# Side-chain swaps in a minibinder against a Methanofollis MoaD family protein

The target is a MoaD family protein from Methanofollis.

Target sequence: MRIKVKSFATFRNILENEREMEVAEGTTVAALLDLLIQERPALREAMFEAPGVLQDHVNILRNGRNIHFEDGLDTRITNNDVISLFPPVGGG

Starting binder sequence: HEIEKIEKFLRDIISVIQPYEEIGADVLERFLKNPSEEEEEDLEIFLSAFVQALLYQYVKFLNQ

All structures and binding outcomes here come from computational prediction, and none is an experimental measurement.

## 1. Y20T and E41D

The Y20T and E41D swaps are predicted to hurt binding severely. In the template, initially the starting design, Y20 in helix 1 hydrogen-bonds to target N59 and rests on F86. Binder E41 in helix 2 forms salt bridges with target K4 and K6. Shorter side chains may not reach these partners, but the candidate has no reliable docked structure, and neither swap can be singled out.

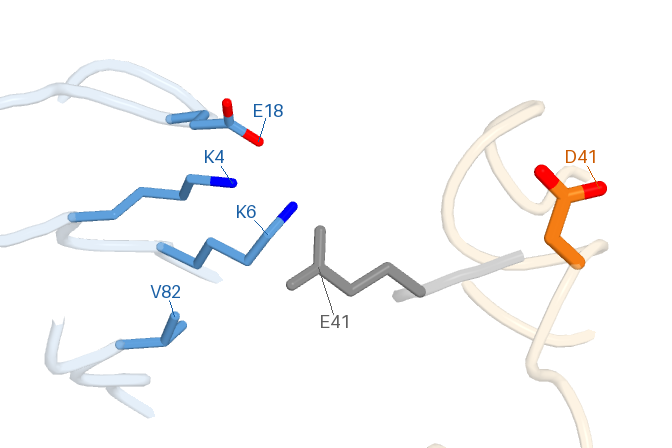
E41D overlaid on the template's pose near target K4, K6 and E18, with the old side chain gray, the new one orange and target residues blue. The close-ups each come from a single predicted structure, whose polar contacts are dashed; some don't hold up in repeat predictions, and the text doesn't count them.

## 2. D42F and I45W

With D42F and I45W, modelled binding is far looser than the template's. In helix 2, D42 pairs with target K6 and R12, while I45 nestles against K6, F8 and F86. Losing the charge and adding bulky rings could both disrupt this patch, although the candidate's placement is too uncertain to tell.

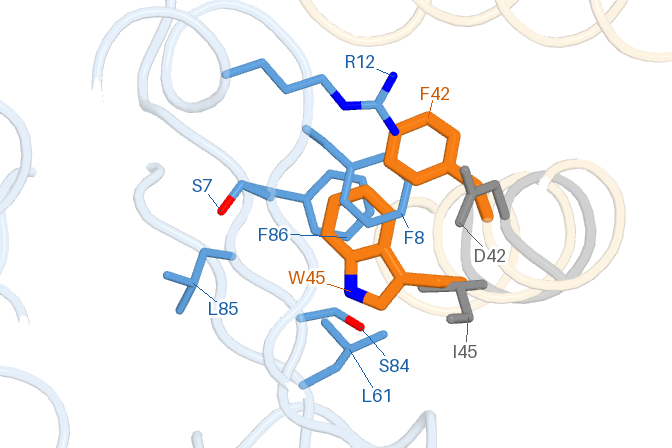
D42F and I45W overlaid on the template's pose near target F8, R12, L61 and F86.

## 3. A53R and L55Q

Together, A53R and L55Q produce weaker predicted binding. Binder position 53 only grazes target N59, whether alanine or arginine. Binder L55 lies against target F69, which glutamine hardly reaches. The loss of that hydrophobic contact is a plausible cause, though the swaps are not separated.

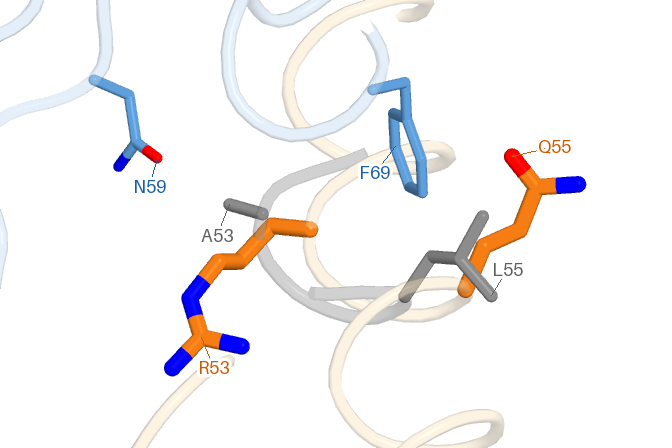
A53R and L55Q with target N59 and F69.

## 4. Y20R

Should the binder carry Y20R, its affinity is expected to fall sharply. No dependable pose emerges once arginine replaces the tyrosine beside target N59 and F86. Since the threonine-bearing candidate also fares badly, this site may need an aromatic ring.

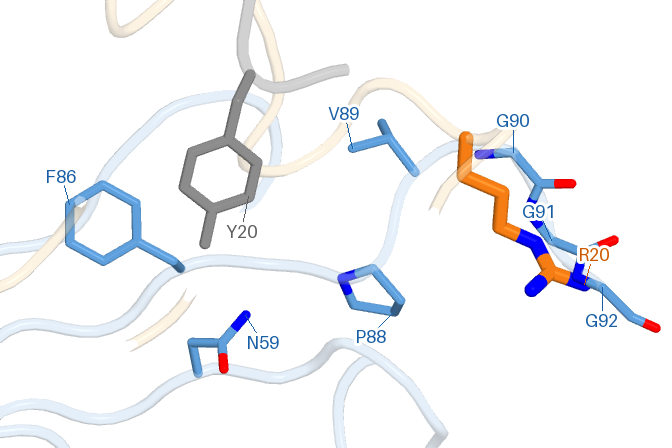
Y20R overlaid on the template's pose near target N59, F86 and V89.

## 5. A49V

For A49V, computed binding is down. Binder A49 in helix 2 sits against target L61 and F86, and valine adds a contact with N59. However, binder Y20 loses touch with target F86, and binder L55 with target F69. The branched side chain may be too large for this close approach.

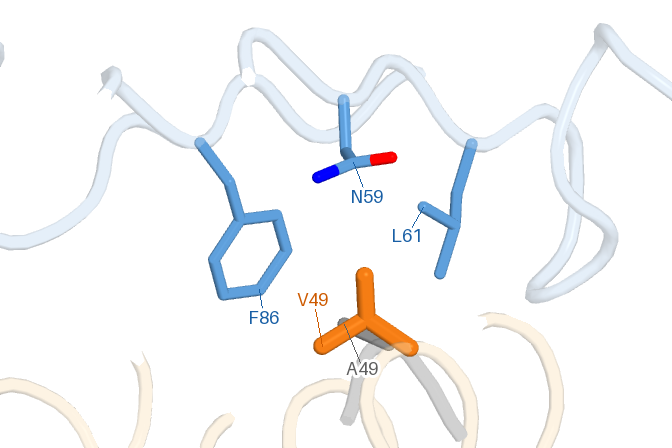
A49V with target N59, L61 and F86.

## 6. P19N

The P19N swap helps predicted binding. Proline in helix 1 touches only target V89. Asparagine keeps that contact, reaches H57 and hydrogen-bonds to the V89 backbone, while binder E22 and I23 also settle against V89. An amide able to pair with exposed loop backbone probably explains the gain, which comes despite binder Y20 leaving target F86 and binder E41 losing target K4. This candidate becomes the template.

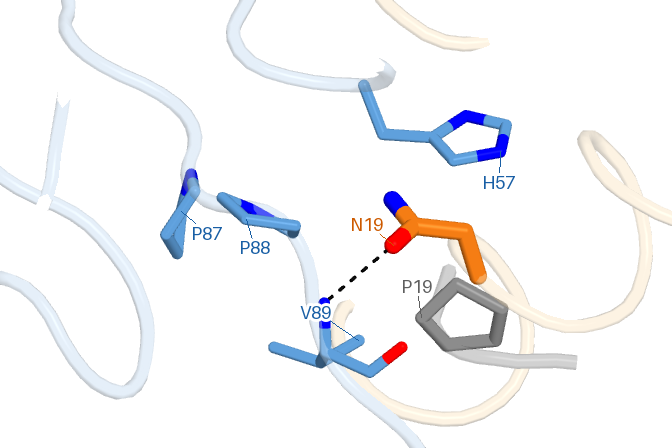
P19N with target H57, P87, P88 and V89.

## 7. Y56W

The Y56W candidate probably binds more tightly than the template, according to the prediction. Tyrosine in helix 2 lies against target H68 and F69. Tryptophan keeps both contacts and adds a hydrogen bond to H68, so its broad ring and NH donor appear to suit this loop. Y56W joins P19N in the template.

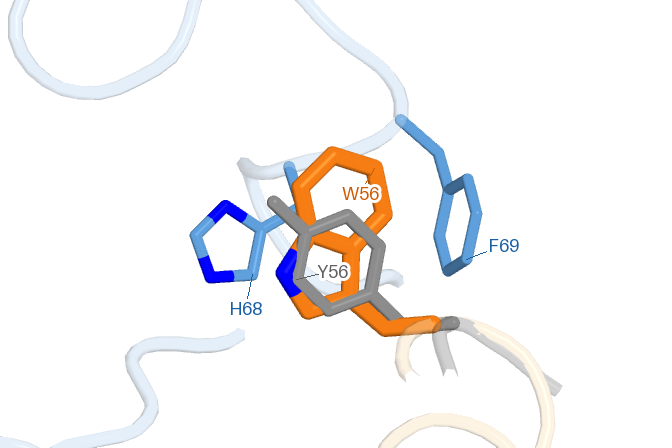
Y56W with target H68 and F69.

## 8. E38P and F46L

Combining E38P and F46L produces much weaker modelled binding. Binder E38 sits near the like-charged target E18, and binder F46 just brushes target F86. These marginal contacts do not explain why the candidate lacks a credible pose. Proline could disturb helix 2, or leucine could alter the binder's own packing.

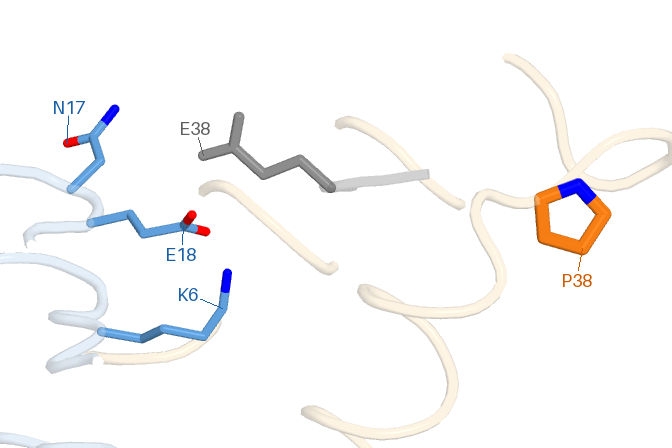
E38P overlaid on the template's pose near target K6, N17 and E18.

## 9. D42N and Q52R

Should the binder carry D42N and Q52R, its predicted affinity drops steeply. Asparagine cannot form the salt bridges of binder D42 to target K6 and R12. Binder Q52 hydrogen-bonds to the backbone of target G64 and N66, and arginine would bring a positive charge near R65. Either swap could be responsible, and no trustworthy complex is available to decide.

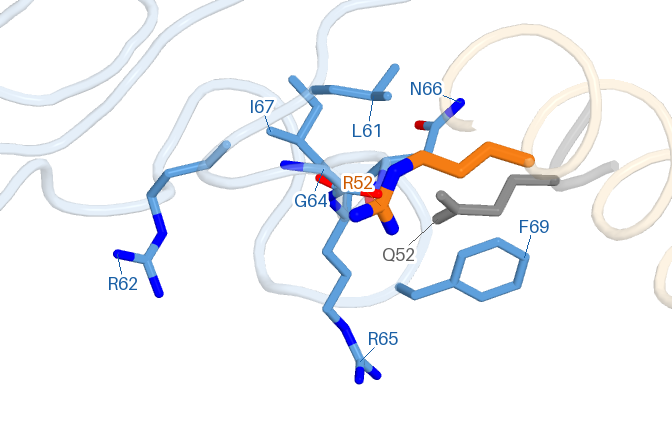
Q52R overlaid on the template's pose near target G64, R65, N66 and F69.

## 10. E22T and Q52L

With E22T and Q52L, computed binding is down. Binder T22 still touches target V89 but lacks glutamate's hydrogen bond to the G90 backbone. Binder L52 still contacts target R65, N66 and F69 but cannot bond to the G64 and N66 backbone, and binder S48 loses its bond to G64 too. Packing alone seems a poor substitute for these polar links, though each swap's share is unknown.

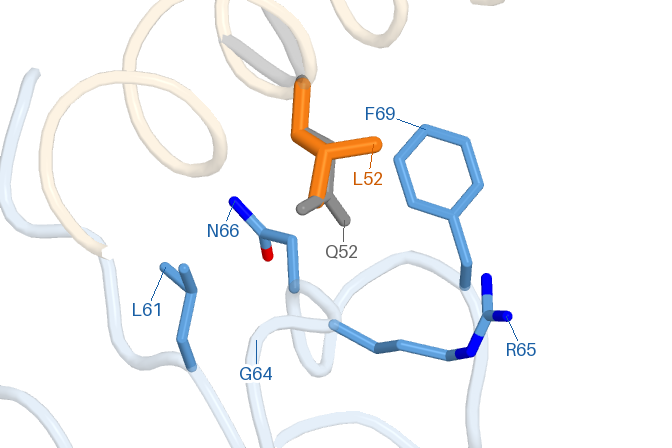
Q52L with target G64, R65, N66 and F69.

## 11. I23Y

The I23Y swap hurts predicted binding badly. Isoleucine in helix 1 fits among target A9, F86 and V89, whereas tyrosine trades F86 for P87. Binder V27 also parts from target F8, and binder E22 loses its bond to target G90. The larger ring may push the helix out of position.

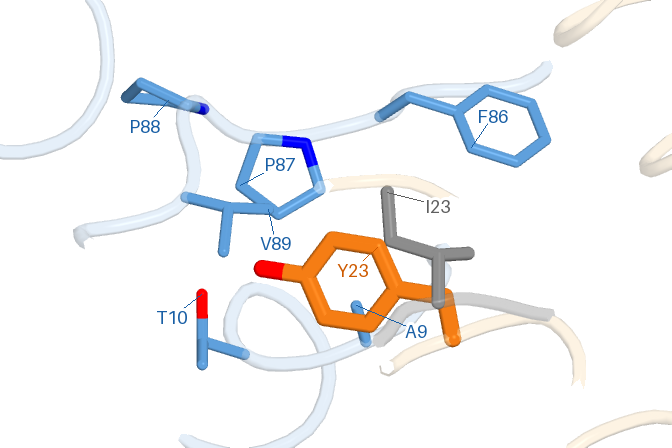
I23Y with target A9, F86, P87 and V89.

## 12. Y20F and F46W

With Y20F and F46W, modelled binding is tighter than the template's. Binder F20 gives up the hydrogen bond to target N59 but lies against both N59 and F86. Binder W46 presses on target F86, which phenylalanine only skimmed. Better burial of F86 is a likely reason, though neither swap can be credited alone. Both enter the template.

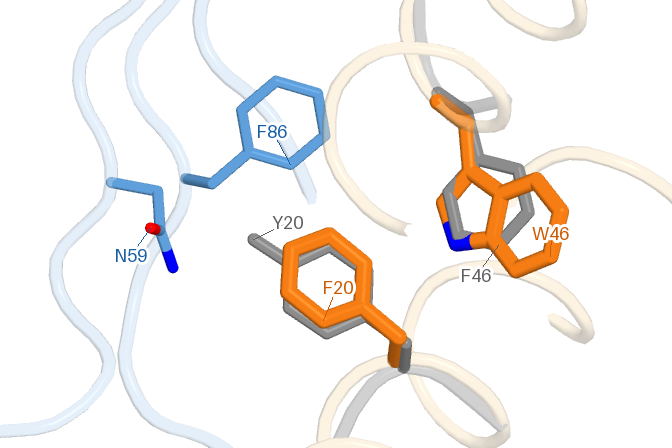
Y20F and F46W with target N59 and F86.

## 13. E22A and I23W

The E22A and I23W swaps produce far weaker predicted binding. Alanine forfeits the bond to the target's G90 backbone. Tryptophan keeps isoleucine's partners and adds target P87, yet binder V27 leaves target F8, binder W46 leaves target F86, and binder N19 loses a bond to the target's P87 backbone. The resemblance to I23Y suggests crowding at position 23, although E22A may contribute.

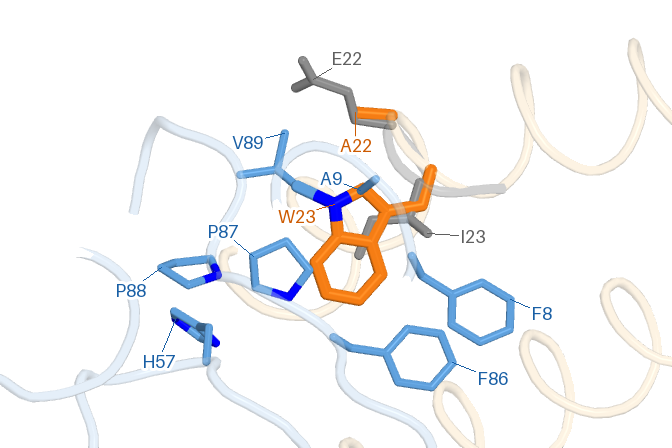
E22A and I23W with target F8, A9, F86, P87 and V89.

## 14. A53H

Should the binder carry A53H, its affinity is expected to fall substantially. Histidine in helix 2 contacts and hydrogen-bonds to target N59, which alanine scarcely meets. Meanwhile, binder F20 loses N59 and binder N19 loses its bond to target P87. As may also hold for arginine here, a large side chain seems to cost more than it adds.

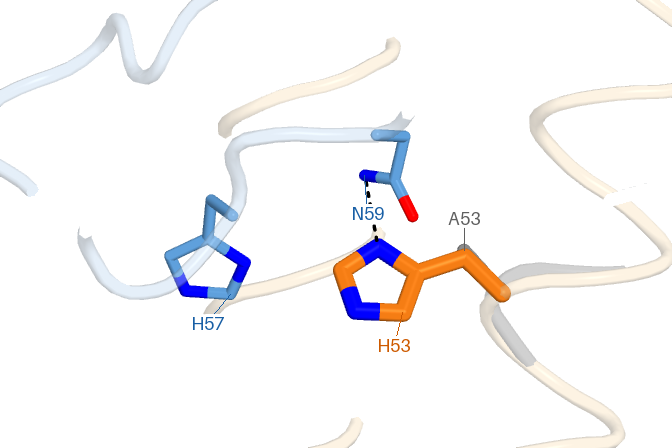
A53H with target H57 and N59.

## 15. E38S

For E38S, computed binding is essentially flat. Serine removes a negative charge near target E18 and hydrogen-bonds to K6 and E18. Binder E41 gains a salt bridge with target K6 but also approaches the like-charged E18, perhaps offsetting the benefit. The template keeps E38.

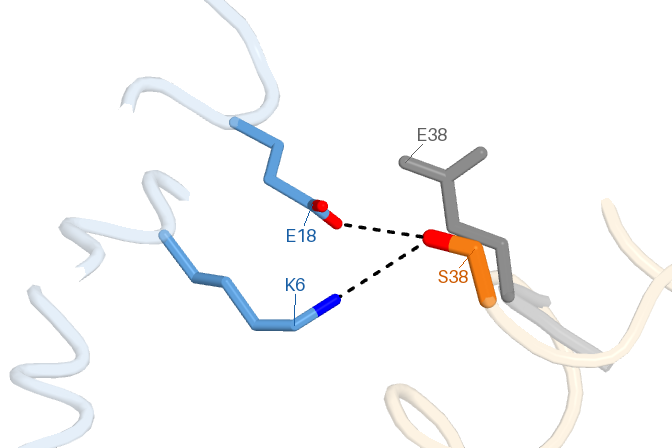
E38S with target K6 and E18.

## 16. E29K

The E29K swap is about neutral for predicted binding. Neither glutamate nor lysine at this helix 1 position makes a lasting contact with the target, which probably explains why reversing the charge matters little. The template keeps E29.

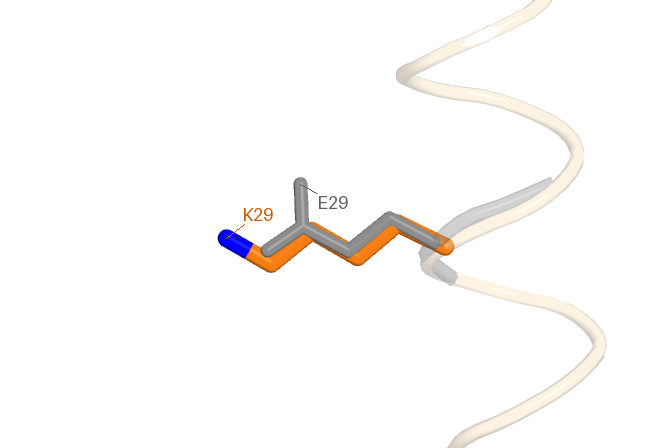
E29K, with no target residue near enough to be drawn.

## The final design and what the target favors

The best design carries P19N, Y20F, F46W and Y56W. It is predicted to bind far better than the starting design, and its modelled interface is a confident one.

Final binder sequence: HEIEKIEKFLRDIISVIQNFEEIGADVLERFLKNPSEEEEEDLEIWLSAFVQALLWQYVKFLNQ

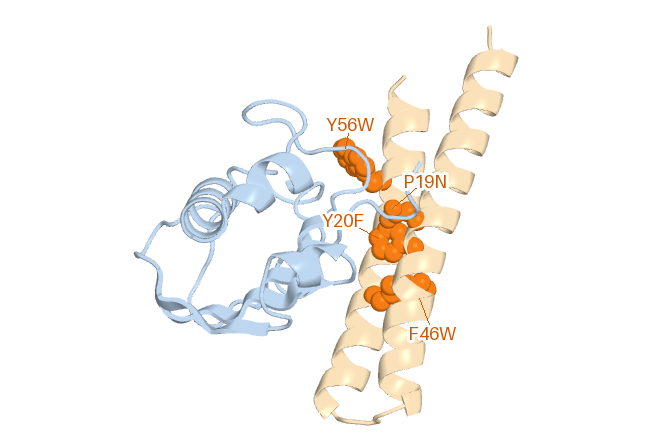
The final complex, with the target pale blue, the binder pale orange and side chains that differ from the start as orange spheres.

The predictions favor a close hydrophobic fit around target F86, supplied by binder F20, I23, I45, W46 and A49. Positions 20 and 46 do well with aromatic rings, position 23 with isoleucine, and positions 49 and 53 with alanine. At the target's H68–F69 loop, they favor tryptophan at binder position 56 and probably leucine at 55.

Polar side chains appear best where the target exposes backbone: binder N19 for P87 and V89, E22 for G90, and Q52 for G64 and N66. Binder D42 supplies an acid for target K6 and R12. The evidence for positions 22, 42, 45, 46, 52 and 55 comes only from paired swaps.

The predictions disfavor large rings at binder position 23, added bulk at 49 or 53, and arginine at 20. Proline at 38 is also suspect, whereas serine there and lysine at 29 make little difference. An added contact is of doubtful value when neighboring residues lose theirs to make room.